Side-chain changes in a minibinder against the Klebsiella esterase IroE

The target was the periplasmic esterase IroE from Klebsiella, or possibly one domain of it: MLIRKFYSAYPPKGRIFIAALVCAFYGINADAKPDMRPLGPNIADRGSAYYHFNVAYFDSLDGERHYKVWTAIPNAAPPAEGYPILYALDGNAVMDRVSDSLLAQLTQKTPPVIVAVGYQTTLPFDQNARAYDYRPTVKENSADSGRDSRKSGGSEAFRQLLQNTIVENVERGMKIDPRRRAIWGHSYGGLFIIDSWLASSRFRIYFSASPSLGRGNASLLDKMAEAKADAFSQKSLYLMEGAVATQRVSSTGAEETRGNVLQTVSLLKKKGVAVNWWPYPGLSHGEMFNASLQSALLKVADGTLRRRPAPAIR

The starting design was a 66-residue minibinder: MTLEGRLITALNPDSALKSAHFQAREAAERGATRLRVPALIRGRRHTLTATIRPRRERGVYEIEIR

Folding the sequences together gives this model.
Amino acid sequence: MLIRKFYSAYPPKGRIFIAALVCAFYGINADAKPDMRPLGPNIADRGSAYYHFNVAYFDSLDGERHYKVWTAIPNAAPPAEGYPILYALDGNAVMDRVSDSLLAQLTQKTPPVIVAVGYQTTLPFDQNARAYDYRPTVKENSADSGRDSRKSGGSEAFRQLLQNTIVENVERGMKIDPRRRAIWGHSYGGLFIIDSWLASSRFRIYFSASPSLGRGNASLLDKMAEAKADAFSQKSLYLMEGAVATQRVSSTGAEETRGNVLQTVSLLKKKGVAVNWWPYPGLSHGEMFNASLQSALLKVADGTLRRRPAPAIR
Amino acid sequence: MTLEGRLITALNPDSALKSAHFQAREAAERGATRLRVPALIRGRRHTLTATIRPRRERGVYEIEIR
């Protein structure tokens, strides 16, 4: 081990981070639409009558991104086959949205272990890190009108970290049913879910909420359309969308993209691929975060993957 | 006051120090003056010890990690 002794004389020496120790007061991205105020205590800090919590810290394989991972473990004993488990991206925001009443509802069924994969920040999101981790490489010609100048292309490395390091670490000592290992993500996280569904074998149940499918990700839809029932028989994909039912296709780019997704889903269903569309009428892109997370958790706890109309869940 | 930190798993020692620093910052907000952080760095066990002193500016801390 390399242990570096840091002498924090004032001023600092070496790699001491006094100048970089400014609290996250100033970490707010002024261009972001989401509320980026620092988070306060969450359910893991306050405690629960239904669950207990672990926290572990991980770094990306290249050492450039820093994760904080909460594991919420039911107080109830596991089923004979092991707990169901759901991994949630954007774990900082997720933990802010997990209430004791939600955990009580899950416990009335088969409560899953919940793993919130977040970042080492007080903010609800690390916008730069998630934009990199959750996306495959975005081609230059597709970095168009909805352009995000933030770096992309980290999804394969993040998937390997998740499957090989985080899963192994957080599940150690717990009885987990590997056939009920689920993963959920929203927006860029929704892209990561689709990308992982195409590539991964550790997860069986994939919840993609409001995936940010645009011109820069058209190849992802093409890859989805190539899926074959025999190769995808061990995993299921749930696409969770708000705002617009599939009544009409307009000339806007967003509505055209949604129409293309629905056509792809229809094609895959005809092939026997387990892909499902769950509409959430009247919900905005941002509102889908809470609604889809709760739907995913309740679906996993129910133990059935039955198709049903998507309720408005808060 | 001395608190116990949570396990860091890392391949890079510098990255592990950054993660220990983040935990020390969280502990400082709770009034800690020392934090002991377990770490697995390339599979080997370490204990990273942070000494924490608040500065005059609110929310600014001087943190030394060994």

The site centered on the target strand running from Val55 to Asp59, with His66, Lys68 and the loop around Gln120 nearby and the target's N-terminal stretch to one side. The binder paired its backbone with that strand and laid its first helix across the neighboring side chains. All structures, and all effects on binding judged from them, were computed rather than measured. Each candidate carried one mutation and was compared with the incumbent, the best design up to that point.

The first candidate had tyrosine in place of Phe22, a helix residue that rested against target Tyr57, Gln120 and Thr121. Modeling suggested that the binder lost much of its affinity, and no reliable bound arrangement emerged. Tyrosine adds only a hydroxyl, so the site may have lacked either room or a hydrogen-bond partner at the ring's tip.

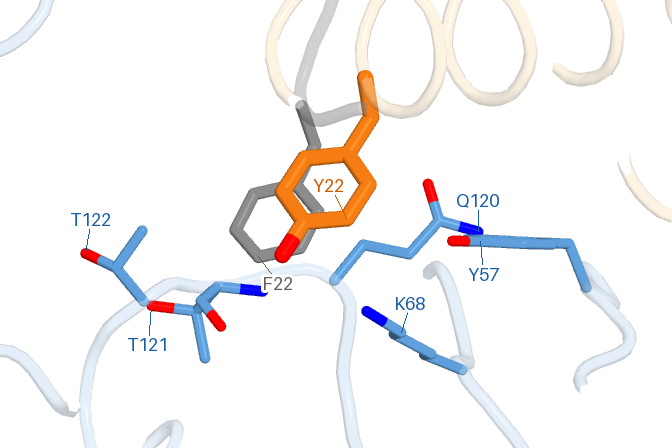
Tyrosine (orange) in place of binder Phe22 (gray), with target Tyr57, Lys68, Gln120, Thr121 and Thr122 in blue. Each close-up shows one of several predicted models, with close polar atoms joined by dashes; the text goes by what most predictions agree on, which may be fewer bonds.

Next came histidine in place of Ala10, which sat in the binder's second strand against target Asp59. The prediction was a large loss in affinity relative to the incumbent. The binder could not be placed with confidence, perhaps because an imidazole ring crowded the paired strands where a methyl group had fitted.

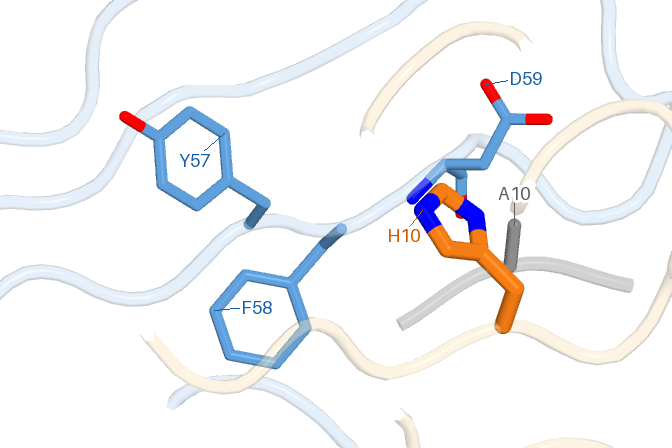
Histidine in place of binder Ala10, with target Tyr57, Phe58 and Asp59.

Leucine in place of Glu62 changed a residue of the fifth strand that only grazed target Ser8. In the model it seemed neutral for binding, and the incumbent stayed. The leucine lay against target Tyr7. Elsewhere, binder Leu11 met target Leu61 and binder Glu64 formed a salt bridge with target Lys5, while binder Ala10 left target Asp59. New contacts thus did not guarantee a predicted gain.

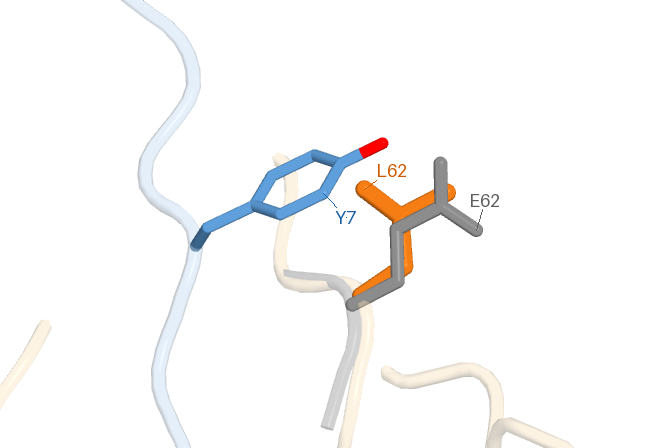
Leucine in place of binder Glu62 near target Tyr7, with the old binder laid onto the new pose.

Aspartate in place of Lys18 reversed the charge of a helix residue that leaned on target His66. Modeling suggested that the binder lost affinity, and its position on the target became uncertain. Lysine's long aliphatic stem can cover a ring in a way that the short aspartate probably could not.

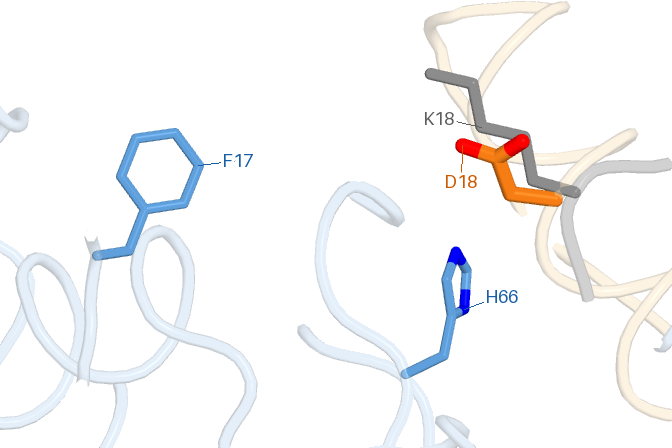
Aspartate in place of binder Lys18, with target Phe17 and His66.

The fifth candidate had isoleucine in place of Gly59, a loop residue with no consistent target contact. Its predicted affinity fell far below the incumbent's, with no trustworthy model of the complex. Contacts did not explain this, although glycine permits backbone angles that a branched residue resists, and the loop may have needed them.

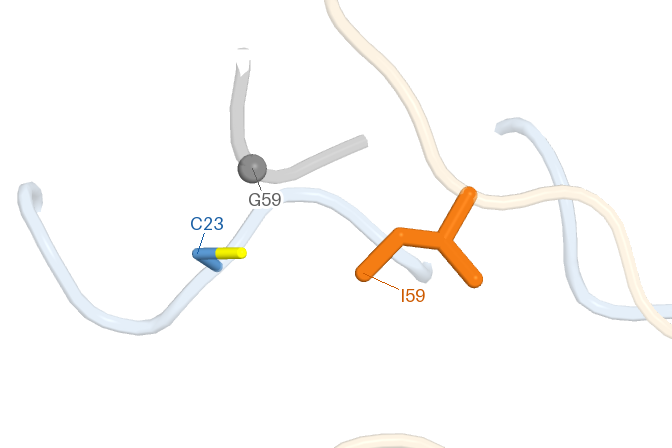
Isoleucine in place of binder Gly59, with target Cys23 and the variant laid onto the earlier design's pose.

Glutamine in place of Glu62 removed the charge but kept the length of the side chain that brushed target Ser8. By computation it seemed to make little difference to binding, and it was not kept. The binder shifted, leaving the glutamine just touching target Tyr7. Binder Arg6 traded its contact with target Val55 for a hydrogen bond to target Gln120, and binder Leu11 gained packing and a backbone hydrogen bond with target Leu61. Binder Leu7 and Thr9, however, lost their backbone bonds to target Tyr57, which may have canceled the gains.

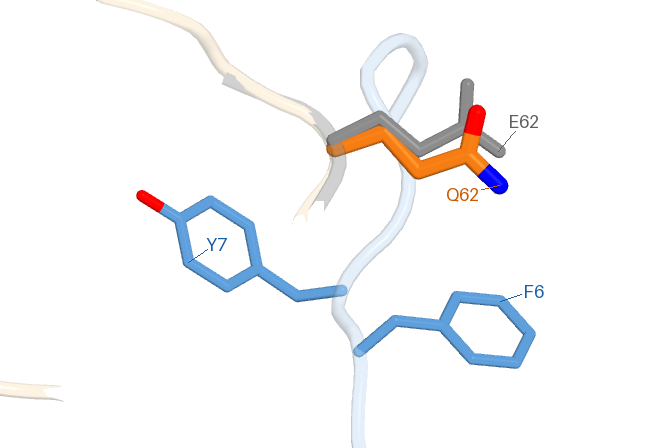
Glutamine in place of binder Glu62 near target Phe6 and Tyr7, with the old binder laid onto the new pose.

Isoleucine in place of Arg6 altered a loop residue lying across target Val55 and Tyr57. Modeling suggested a severe loss of affinity and gave no dependable complex. A hydrophobic residue might appear to suit those neighbors, but branching close to the backbone may have disturbed the strand pairing that began at binder Leu7.

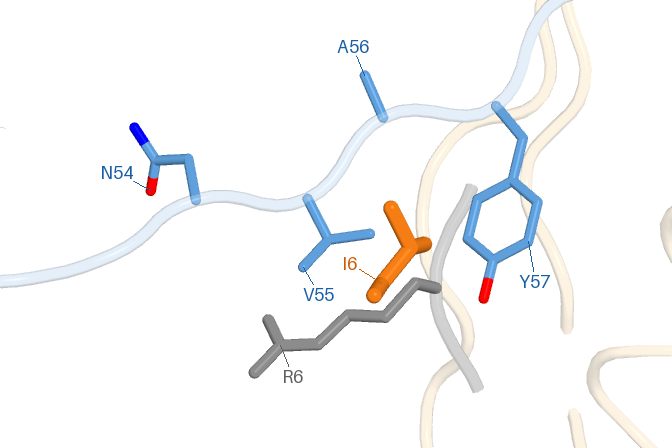
Isoleucine in place of binder Arg6, with target Asn54, Val55, Ala56 and Tyr57.

Methionine in place of Ile8 changed a second-strand side chain that touched target Tyr57. Predicted affinity was on a par with the incumbent, which remained the starting design. Methionine kept that contact, while binder Arg6 gained a hydrogen bond to target Asn54 and binder Leu11 reached target Leu61. Either nonpolar side chain apparently served against the tyrosine ring.

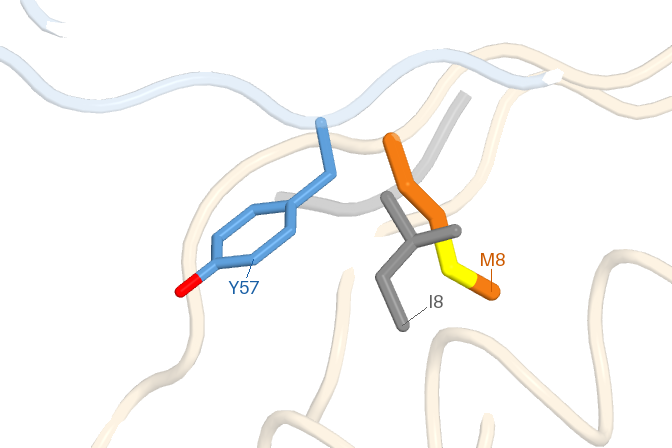
Methionine in place of binder Ile8, with target Tyr57.

Aspartate in place of Glu62 shortened the acidic side chain at the edge of target Ser8. In the model it seemed to help binding, and this candidate became the incumbent. The aspartate only skimmed target Tyr7 and Ser8, but the binder shifted and its Leu11 settled against target Leu61. That contact had also appeared with leucine and glutamine at position 62, without benefit, so the contacts left the gain unexplained.

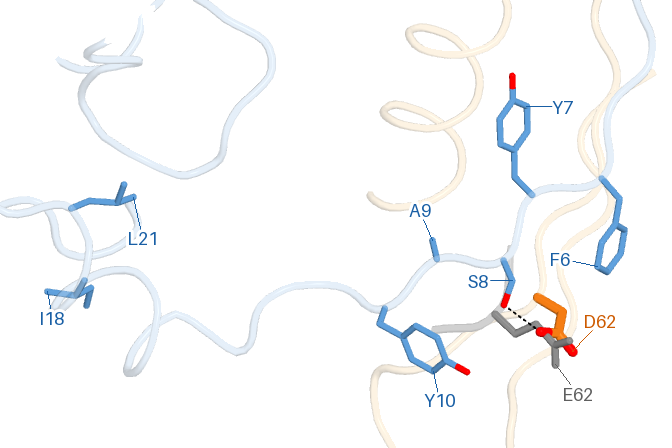
Aspartate in place of binder Glu62, with target residues including Phe6, Tyr7, Ser8 and Tyr10.

With Asp62 carried forward, the next candidate had lysine in place of Ser15. This helix serine hydrogen-bonded to target Asp59 and nestled against both it and target Gly63. Modeling suggested that the binder lost a great deal of affinity, and no bound position was convincing. Although lysine could in principle pair with the aspartate, the space probably suited only a small side chain.

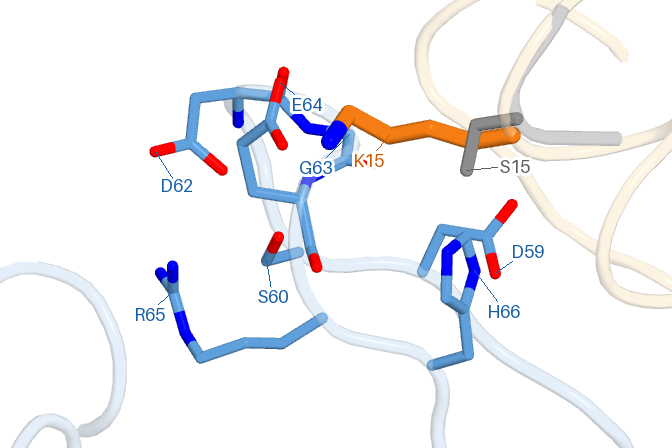
Lysine in place of binder Ser15, with target residues including Asp59, Gly63 and His66 and the variant laid onto the earlier design's pose.

Lysine in place of Arg66 changed the binder's C-terminal residue, which lay against target Arg4 despite their like charges. The calculation showed a loss in affinity relative to the incumbent. The binder moved, and the lysine met target Ile3. Binder Asp14 formed a salt bridge with target Arg4, binder Leu17 touched the same arginine, and binder His21 reached target Phe6. These favorable-looking contacts did not account for the decline.

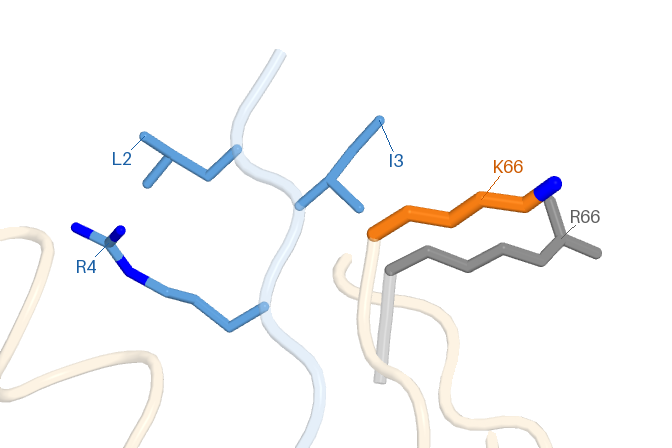
Lysine in place of binder Arg66, with target Leu2, Ile3 and Arg4.

Tryptophan in place of Ile63 changed a fifth-strand residue whose backbone hydrogen-bonded to that of target Tyr7. In the prediction it seemed to hurt binding badly, leaving no credible complex. Isoleucine favors strand geometry, and its replacement may have unsettled either the pairing or the binder's own fold.

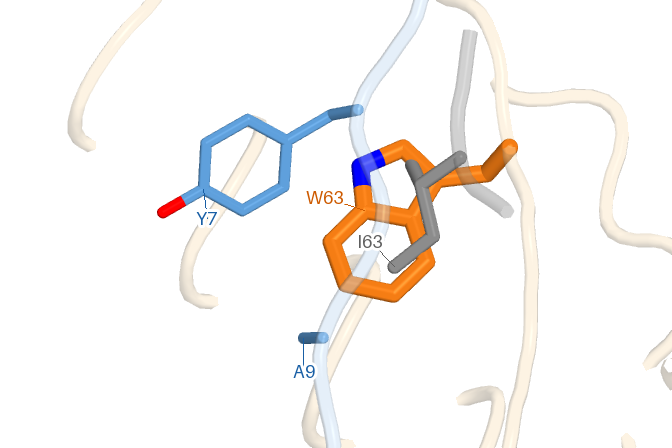
Tryptophan in place of binder Ile63, with target Tyr7 and Ala9.

Threonine in place of Leu11 put a small polar residue at the loop position resting on target Leu61. Modeling suggested that the binder gained substantially in affinity, and this candidate became the incumbent. Threonine still touched target Leu61, but also fitted against target Asp59 and hydrogen-bonded to it through both backbone and side chain. As the binder shifted, its Ala10 lost contact with that aspartate and its Ser19 lost a hydrogen bond to it. The new polar anchoring plausibly outweighed those losses, since leucine had no hydroxyl to offer.

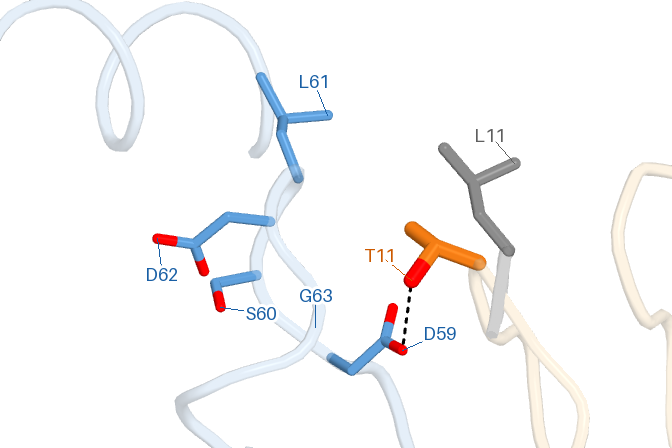
Threonine in place of binder Leu11 near target Asp59 through Gly63, with the old binder laid onto the new pose.

The design carrying Thr11 and Asp62 then received lysine in place of Ile63, which in this incumbent had no persistent target contact. Predicted affinity dropped below the incumbent's. The binder shifted and the lysine reached target Tyr10. Taken with the tryptophan result, this suggested that isoleucine supported the binder's strand or fold in a way that a new contact could not replace.

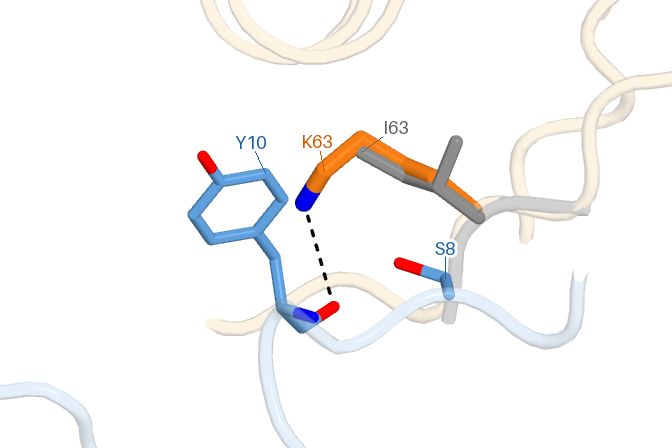
Lysine in place of binder Ile63 near target Ser8 and Tyr10, with the old binder laid onto the new pose.

Serine in place of Leu7 changed a loop residue joined to target Tyr57 by a hydrogen bond between their backbones. It seemed neutral for predicted binding and was not carried forward. Serine made the same bond, so the position probably contributed mainly through its backbone.

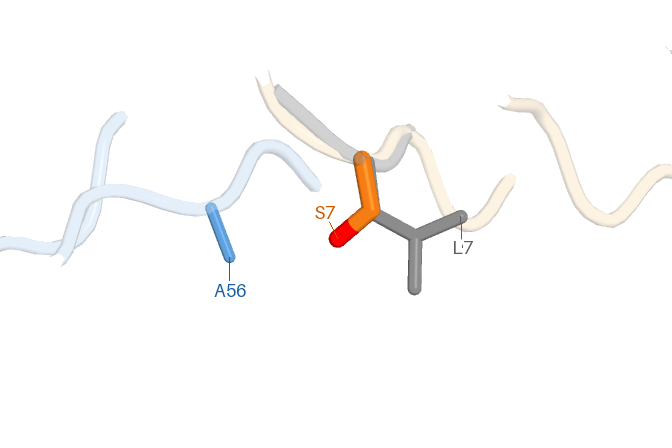
Serine in place of binder Leu7, with target Ala56.

Aspartate in place of Lys18 was then tried on the current incumbent, where the lysine again lay against target His66. Modeling suggested that the binder lost affinity heavily. The aspartate made only glancing contact with target Phe6, the histidine contact was gone, and binder Thr9 lost its backbone bond to target Asp59. In both backgrounds, lysine's reach, its positive charge or both appeared to matter.

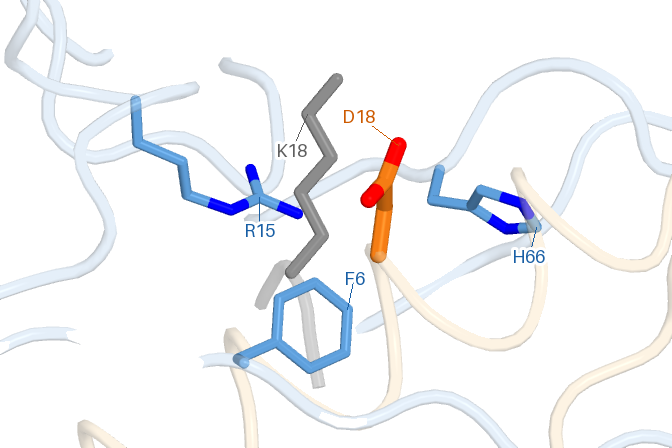
Aspartate in place of binder Lys18, with target Phe6, Arg15 and His66.

Aspartate in place of Arg6 reversed the charge of the loop residue lying on target Val55 and Tyr57. The prediction was a gain in affinity over the incumbent, and the mutation was kept. Aspartate touched the same target residues, so the contacts offered no explanation. Given the isoleucine result, a polar residue comfortable in loops may have mattered more here than hydrophobic surface.

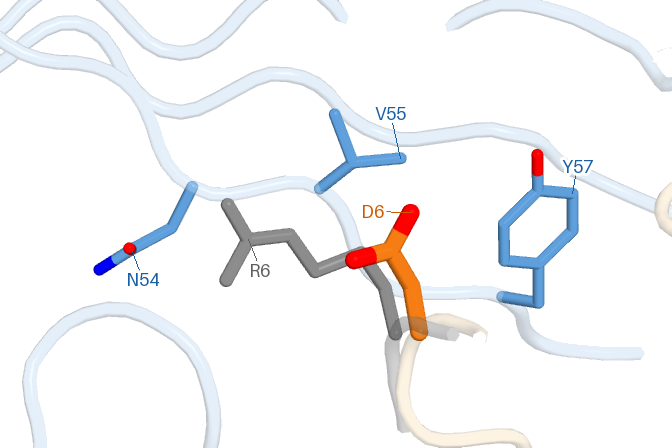
Aspartate in place of binder Arg6, with target Asn54, Val55 and Tyr57.

The best design overall combined Asp6, Thr11 and Asp62, had a confidently modeled interface, and ranked far above the start in predicted binding: MTLEGDLITATNPDSALKSAHFQAREAAERGATRLRVPALIRGRRHTLTATIRPRRERGVYDIEIR

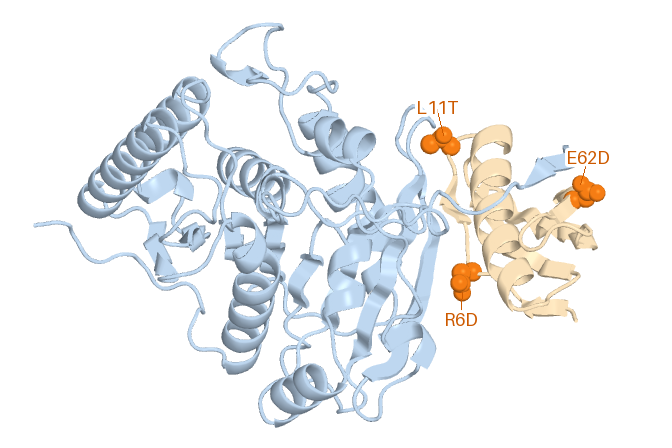
The final complex, with the target pale blue, the binder pale orange and the side chains that differ from the start as orange spheres.

Overall, the predictions favored a binder built around target Tyr57 and Asp59. Binder positions 7 and 9 paired their backbones with target Tyr57, and binder Ile8, Phe22, Gln23 and Glu26 surrounded it, the glutamate also forming a salt bridge with target Lys68. Position 7 tolerated serine and position 8 methionine, whereas position 22 preferred phenylalanine to tyrosine. Near target Asp59, the models favored small side chains on the binder: alanine at 10, and hydroxyl-bearing threonine and serine at 11 and 15. They also favored binder Lys18 against target His66.

Along the target's N-terminal stretch, binder Tyr61, Ile63 and Ile65 made backbone bonds to target Ser8, Phe6 and Arg4 in the final model. In that part of the binder the predictions preferred Gly59, Asp62, Ile63 and Arg66, and in its N-terminal loop they preferred Asp6, though contacts explained these preferences poorly. The changes they disfavored were bulk at binder positions 10 and 15, isoleucine at 6 or 59, aspartate at 18, a ring hydroxyl at 22, tryptophan or lysine at 63, and lysine at 66.